The target is the outer-membrane lipoprotein LolB from Azonexus.

Target sequence: MKNRLAGGLTAILLLAGCAQLPAPPPTTARDAIGDFTVDGRFALKITAIDGRAENSGGRLSWTHANGGDRVLLANPLGIGIAEIDAGPGRASLRTSDGKTWVGDDADRLLAEVTGQPLPVSRLPAWLLGRPAAGGQLGRDAQGRPAHLSEAGWQIDYAYADDNPDALPTRLTAQGERIELRLRLETWKTLP

Starting binder: VKKKKYKFKGKGLLELLIKHNRDLKKLLEKALKSGDTDNEAVKELLEDYYFMYNDDDFDDDFDDQ

Folding the sequences together gives this model.
């Protein structure tokens, strides 16, 4: 009797599996990237509960390598303002005014020093257009990440050309009270 | 001593970024008033400043002292 039940279930699962799976997206060089450095500009807009907004920004260099992240923030003249160093179970921030914060969670550390819940641990994946489980990715006509929604965040991408392997030149991450805009000027990737 | 000009809970990094951008705005205003607009460094500061703000936000920020 087990064979009849197993045979029926197998046939049903095979049909359902074929009907449920979307076509896989094209394989691209972007999907193979493990480590990267990106240099550019950032703009951060934080809106208070009363509707007032505060804007800030500057230059940034983001290195994602060896399971960790290093972010250098600088003014538009290239003078360093802050360095964020994060890895598994550790995070630190040093600022040009001589202050240091140390913790075991980069998201919590950044929330403390910005006053807002910035999911900095997710940004490397968002820069590469890689949603977490439960996130959704929309693609453009070239098959590139165009819009990503995840955990109440909306990420929009822009590109300089129509190359299907292009990395974005602009990214906007919109949360409830935070807007982060990036101009991504120089990428270095591995591979 | 904590300044209460803005109602953000953030300290350290956010306050440093806001202070720096305010100081940069003052330097840019001085350069614009002097007519030194052909300077390459001033042009780059303007470009970065515009990127930090939308056109609407730019007009509001220029009214701040």
């Amino acid at each position: 009797m087990k064979n009849r039940l197993a045979g029926g279930l197998t046939a049903i699962l095979l049909l359902a599996g074929c009907a449920q799976l979307p076509a896989p997206p094209p394989t691209t060089a972007r999907d193979a990237i493990g480590d990267f450095t990106v240099d550019g500009r950032f703009a951060l807009k934080i809106t208070a509960i009363d509707g007032r907004a505060e804007n800030s920004g500057g230059r940034l260099s983001w290195t994602h390598a060896n399971g960790g992240d290093r972010v250098l923030l600088a003014n538009p003249l290239g003078i360093g303002i802050a360095e964020i160093d994060a890895g598994p179970g550790r995070a630190s921030l040093r600022t040009s005014d001589g202050k240091t914060w140390v913790g075991d969670d980069a998201d919590r550390l950044l929330a403390e020093v910005t006053g807002q819940p910035l999911p900095v641990s997710r940004l490397p994946a968002w820069l590469l257009g890689r949603p977490a489980a439960g996130g959704q990715l929309g693609r453009d006509a070239q098959g590139r990440p165009a819009h990503l929604s995840e955990a109440g965040w909306q990420i929009d991408y822009a590109y300089a050309d129509d190359n299907p392997d292009a990395l974005p030149t602009r990214l906007t991450a919109q949360g409830e009270r935070i807007e982060l805009r990036l101009r991504l000027e120089t990428w270095k990737t591995l591979p | 001593v904590k300044k209460k000009k803005y109602k953000f809970k953030g300290k350290g990094l956010l306050e440093l970024l806001i202070k720096h951008n305010r100081d940069l705005k003052k330097l840019l205003e001085k350069a614009l008033k002097s007519g030194d607009t052909d300077n390459e460094a001033v042009k780059e500061l303007l470009e970065d400043y515009y990127f930090m703000y939308n056109d609407d936000d730019f007009d509001d920020d220029f009214d701040d002292q």

All structures and binding effects described here are computed predictions, not measurements.

Problem: In the binder's second helix, Glu47 forms a salt bridge with target Arg41, and Met52 lies against target Ser56 and Gly57. What do E47D and M52L do?

Solution: The modelled interaction gets weaker, so the starting design stays. No reliable pose emerges to explain why.

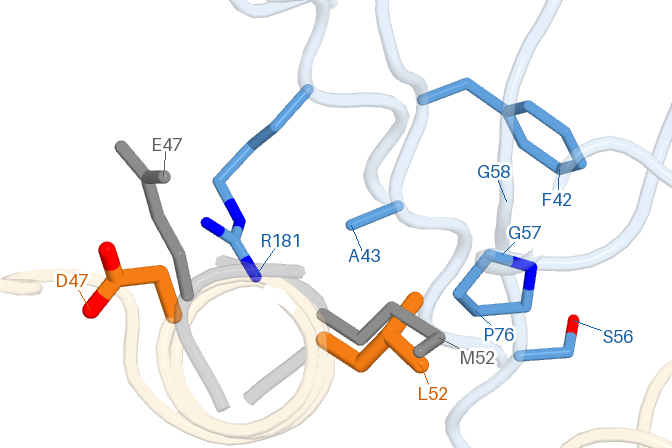
M52L and E47D near target Ala43, Ser56 and Arg181, with old side chains gray, new ones orange and target residues blue. The close-ups each come from a single predicted structure, whose polar contacts are dashed; the text counts only contacts that most of the models share.

Problem: Binder Glu44, in the same helix, grazes target Arg59. What if E44T accompanies E47D and M52L?

Solution: The modelled interaction gets stronger, and all three changes are kept. In a shifted pose, Asp47 retains the salt bridge and Leu52 meets target Ala43, Asn55 and Ser56. Only E44T separates this round from the previous one. Threonine may fit better beside target Pro76 and Leu77, though it hardly touches them.

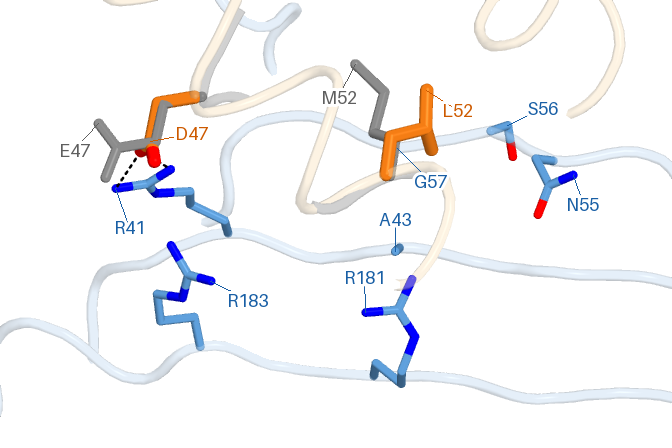
M52L and E47D near target Arg41, Ala43, Asn55 and Ser56.

Problem: Binder Leu45 rests on target Leu77, and loop residue Asn54 on target Arg181. How do L45F and N54Q fare?

Solution: They make the modelled interaction much weaker and are dropped. The pose is uncertain, and neither change can be singled out.

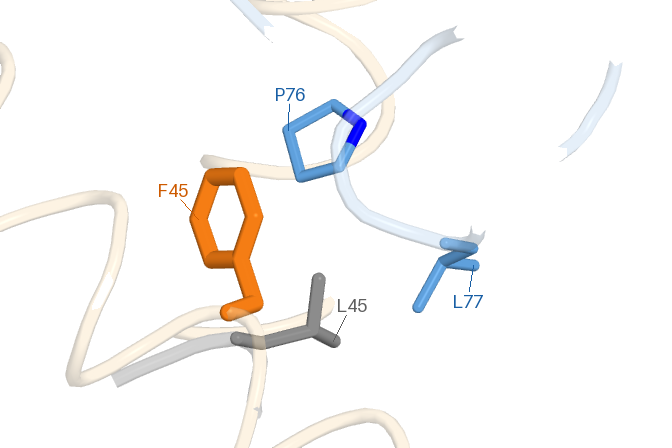
L45F beside target Pro76 and Leu77.

Problem: Binder Lys3 has no lasting contact, while Asp48 in the second helix pairs with target Arg41 and Arg59 and touches Pro76. What follows from K3P and D48F?

Solution: A much stronger modelled interaction makes this the best design so far. Phe48 covers target Gly57, Gly58 and Pro76, while Pro3 stays out of contact. The ring is the likelier contributor: glycines leave backbone exposed, and covering it may outweigh the lost salt bridges.

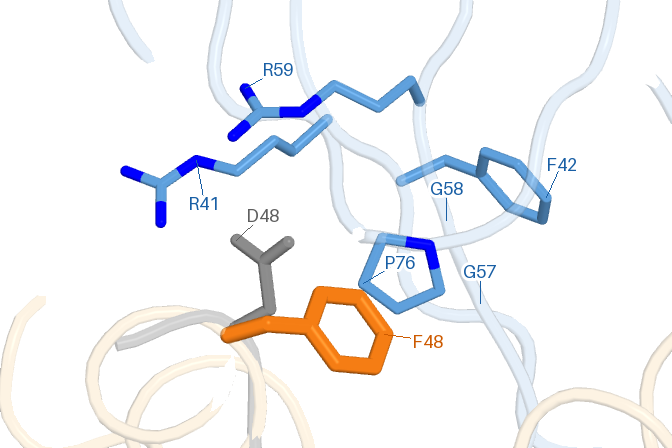
D48F beside target Gly57, Gly58 and Pro76.

Problem: In the binder's first helix, Leu14 touches target Ile46 and Thr114, and Asn21 hydrogen-bonds to the backbone of target Gly57. Binder Asp47 now only brushes target Arg41. What do L14D, N21F and D47E do?

Solution: The modelled interaction weakens, and none is kept. Glu47 bridges to Arg41 and Phe21 lies along target Asn55 to Gly57, but the pose moves and Asp14 misses Ile46. Losing a nonpolar contact and Asn21's hydrogen bond may outweigh the gains.

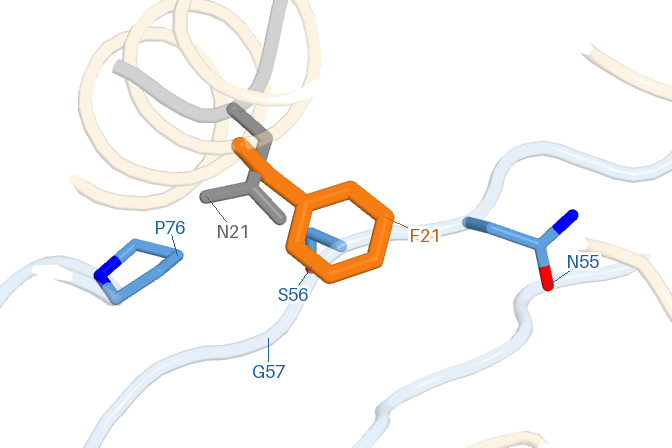
N21F beside target Asn55, Ser56 and Gly57.

Problem: In the binder's opening loop, Tyr6 touches target Trp101 and Lys7 has no regular partner. What comes of Y6S and K7Q?

Solution: The modelled interaction is about the same, so the best design so far stands. Neither new residue holds a contact, suggesting that the tyrosine is dispensable.

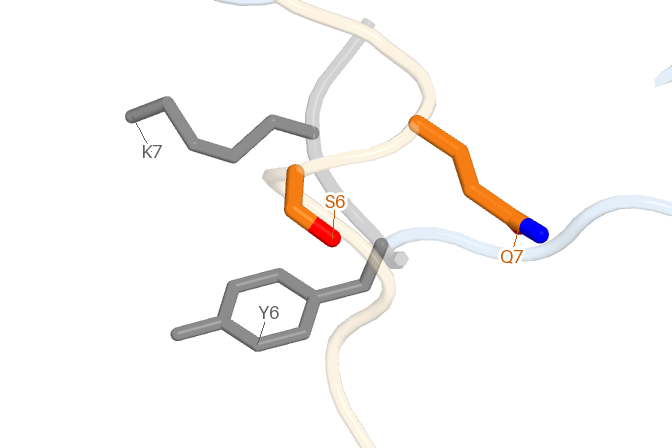
Y6S and K7Q, with the old binder laid onto the new pose and no target residue near enough to draw.

Problem: Binder Phe8 touches target Trp101 and Val113, binder Leu45 meets target Leu77, and third-helix Phe58 lies on a target patch including Ala158 and Leu171. What happens with F8L, L45A and F58W?

Solution: The modelled interaction gets weaker, and the changes are discarded. All three positions lose steady contact, so the cost may be shared.

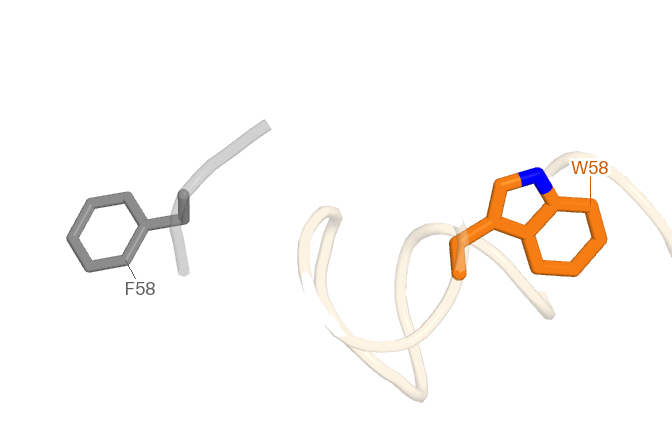
F58W, with the old binder laid onto the new pose and no target residue within drawing range.

Problem: First-helix Leu16 sits against target Ile81, Thr95 and Asp97, while binder Phe62 has no stable contact. How do L16F and F62V fare?

Solution: They weaken the modelled interaction and are not kept. Phe16 has the same neighbors, but the binder shifts, its Leu13 leaving target Leu73 and its Leu17 leaving target Phe42. The larger ring may displace the helix.

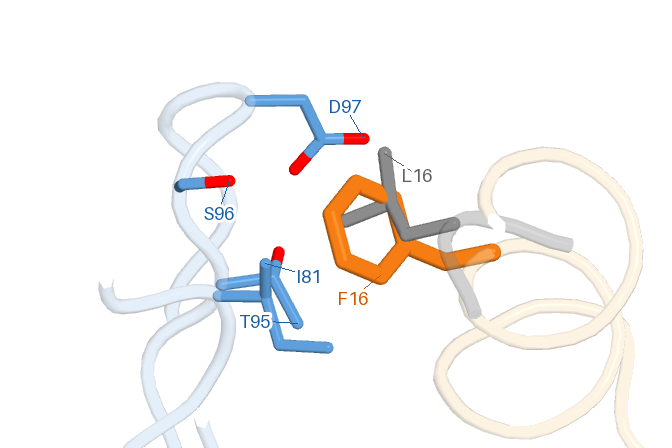
L16F beside target Ile81, Thr95 and Asp97.

Problem: Binder Gly12 skims target Val113, and binder His20 hydrogen-bonds to target Asn75. Second-helix Phe51 nestles against target Arg41, Phe42, Ala43 and Arg183. What do G12I, H20Y and F51E do?

Solution: The modelled interaction becomes far weaker, and the set is dropped. Ile12 gains packing and Glu51 pairs with Arg183, but Phe51's broad contact and His20's hydrogen bond disappear as the pose moves. A salt bridge probably cannot replace the ring, though this round does not isolate it.

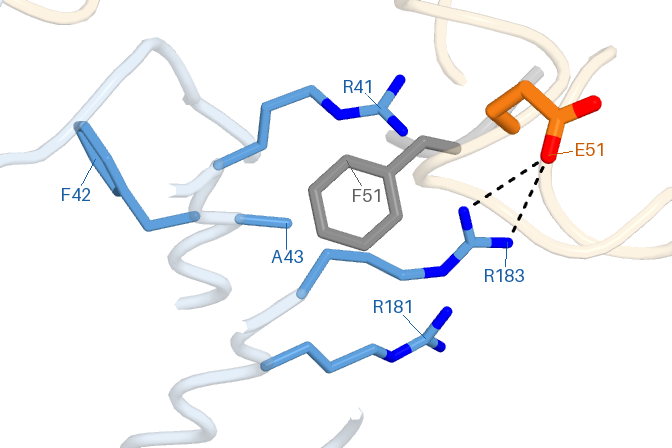
F51E near target Arg41, Phe42, Ala43 and Arg183.

Problem: Binder Lys5 lacks a steady partner, Tyr6 touches target Trp101, and binder Phe48 covers target Gly57, Gly58 and Pro76. What follows from K5R, Y6T and F48R?

Solution: A far weaker modelled interaction rules them out. No dependable pose is found. Since Tyr6 seems dispensable, suspicion falls on F48R, which puts positive charge near target Arg41 and Arg59.

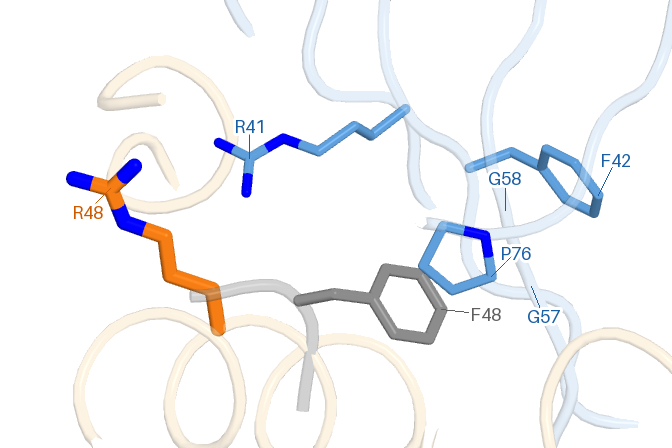
F48R, laid onto the earlier design's pose, near target Arg41, Gly57, Gly58 and Pro76.

Problem: First-helix Leu24 touches target Asn75, Pro76 and Leu77, while binder Phe51 spans target Arg41 to Ala43 and Arg183. What about L24F and F51L?

Solution: The modelled interaction weakens sharply, and both are rejected. In a shifted pose, Phe24 keeps only Pro76 and Leu51 only Arg41. Both remain nonpolar, so shape probably matters as well.

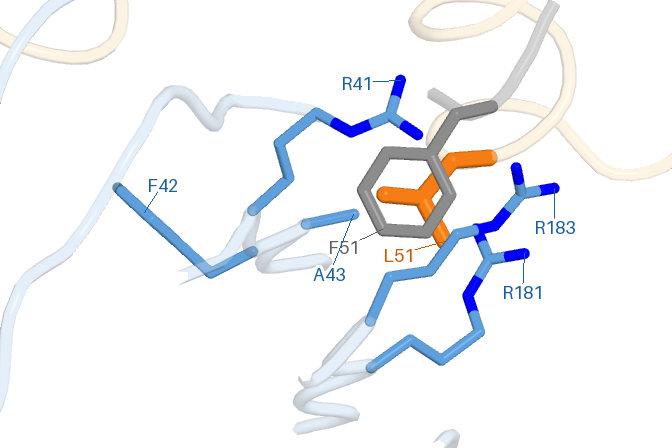
F51L near target Arg41, Phe42 and Ala43.

Problem: Binder Leu14 contacts target Ile46 and Thr114, with a backbone hydrogen bond to Val113. Binder Leu24 rests on the target's Asn75 to Leu77 loop. How do L14F and L24A fare?

Solution: The modelled interaction is weaker, so both leucines stay. Phe14 reaches target Leu44, Ile46, Glu54 and Ser56 but loses the backbone bond. Ala24 loses the loop, probably because it is too short.

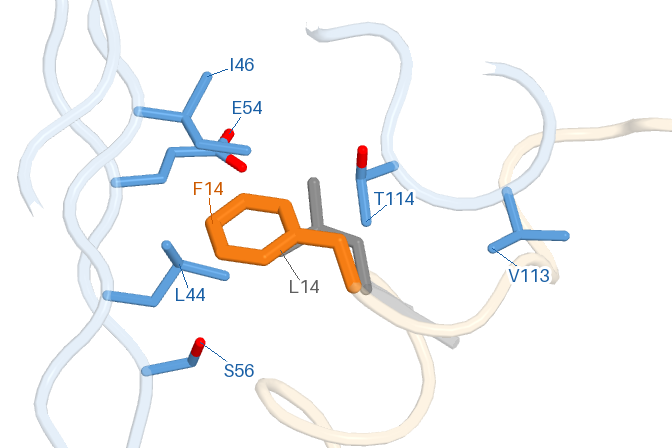
L14F among target Leu44, Ile46, Glu54 and Ser56.

Problem: Binder Phe8 and Leu13 share target Val113 and touch its Trp101 and Leu73, respectively. Binder His20 bonds to target Asn75. What do F8L, L13I and H20I do?

Solution: They leave the modelled interaction much weaker and are set aside. Leu8 keeps Trp101, Ile13 trades Leu73 for target Leu93, and Ile20 cannot supply the hydrogen bond. Binder Leu16, Leu17 and Leu24 also lose contacts, suggesting a poorly seated first helix.

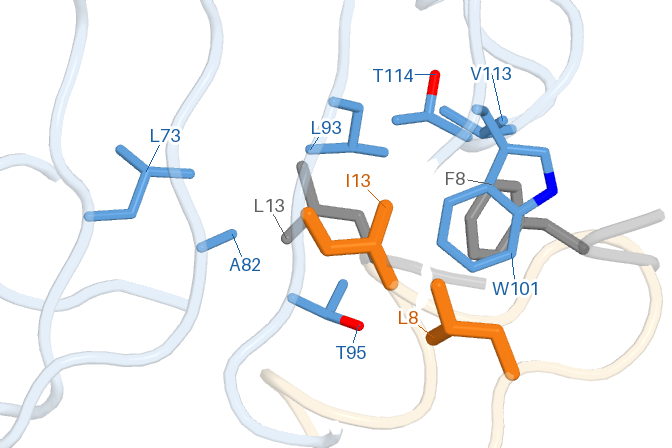
L13I and F8L near target Leu73, Leu93, Trp101 and Val113.

Problem: First-helix Leu17 presses against target Phe42 and Ile81, and second-helix Leu45 against target Leu77. What comes of L17K and L45P?

Solution: The modelled interaction gets far weaker, and neither is kept. Without a trustworthy pose, the reasons are conjecture: lysine brings charge to a nonpolar patch, and proline may disrupt its helix.

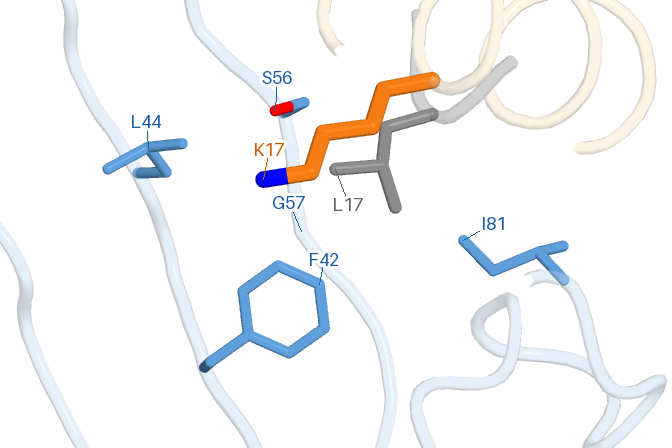
L17K near target Phe42, Leu44 and Ile81.

Problem: Binder Leu17 and Leu45 have those same partners, and Phe8 touches target Trp101 and Val113. What happens with F8Q, L17Q and L45W?

Solution: Again the modelled interaction is much weaker, and the best design so far stands. The binder cannot be placed reliably. Polar glutamines may suit these nonpolar contacts poorly, and tryptophan may be too bulky.

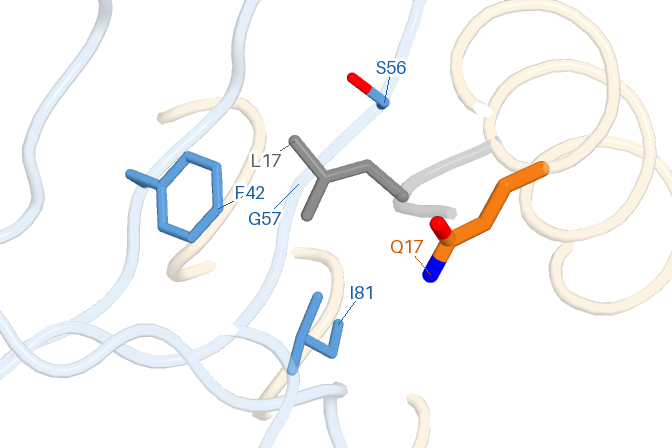
L17Q, laid onto the earlier design's pose, near target Phe42 and Ile81.

Problem: Binder Leu13 contacts target Leu73 and Val113, and binder Phe51 covers target Arg41 to Ala43 and Arg183. How do L13V and F51Y fare?

Solution: The modelled interaction weakens greatly, so both are dropped. Val13 moves to target Ala82 and Leu93. Tyr51 adds a hydrogen bond to the backbone of target Arg181 but loses Arg41 and Phe42. Even similar side chains seem to disturb the fit.

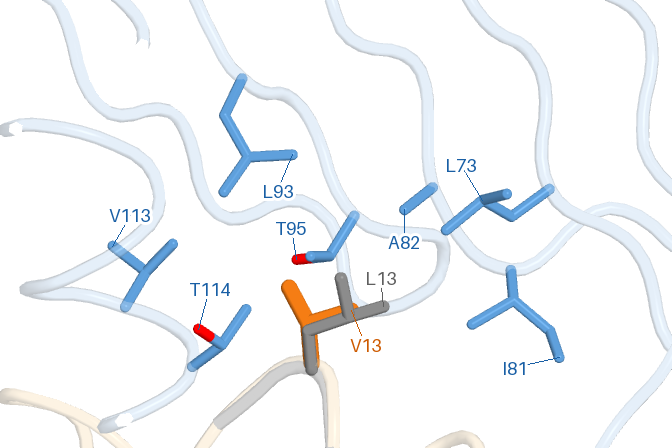
L13V near target Leu73, Ala82, Leu93 and Val113.

Problem: Binder Leu17 touches target Phe42 and Ile81, while third-helix Asp57 contacts target Arg170 and pairs with Arg183. What do L17I and D57E do?

Solution: The modelled interaction gets stronger, and both are kept. Ile17 retains its partners and adds target Ser56 and Gly57, whereas Glu57 has no lasting contact. Isoleucine's broader nonpolar fit is the likelier cause, though it is not tested alone.

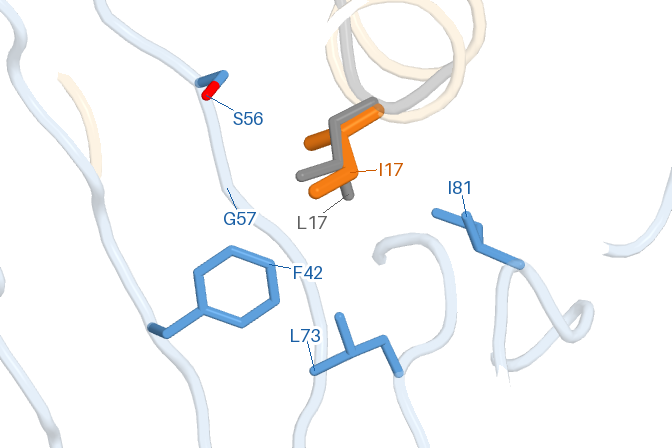
L17I among target Phe42, Ser56, Gly57 and Ile81.

The best design overall carries K3P, L17I, E44T, D48F, M52L, D57E and E47D, and its modelled interaction is far stronger than the starting binder's.

Final binder: VKPKKYKFKGKGLLELIIKHNRDLKKLLEKALKSGDTDNEAVKTLLDFYYFLYNDDEFDDDFDDQ

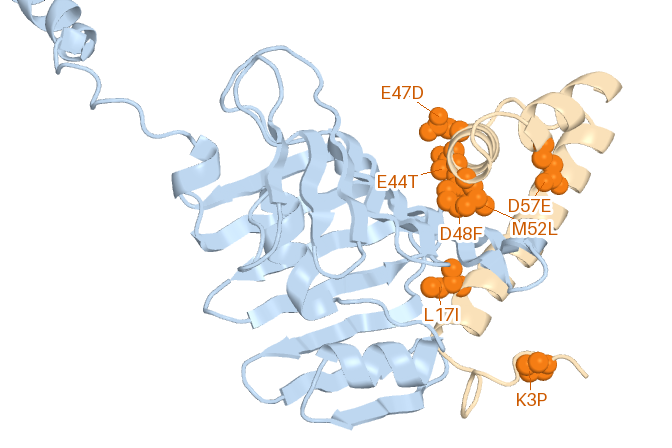
The final complex, with the target pale blue, the binder pale orange and side chains that differ from the start as orange spheres.

The predictions favor two binder helices with closely fitted, mostly nonpolar faces. In the first, they favor leucines at 13, 14, 16 and 24, isoleucine at 17 against target Phe42 and Ile81, and hydrogen bonds from binder His20 and Asn21 to target Asn75 and Gly57. In the second, they favor threonine at 44 and leucine at 45 beside target Leu77, phenylalanine at 48 over target Gly57, Gly58 and Pro76, and phenylalanine at 51 across target Arg41 to Ala43. Binder Asp47 and Leu52 add contacts, but that pair is favored only alongside Thr44.

Because changes come in groups, the warnings are inferences: avoid charge at binder positions 14, 17, 48 and 51, reshaping Leu13 or Phe51, and enlarging or shrinking Leu24 or Leu45.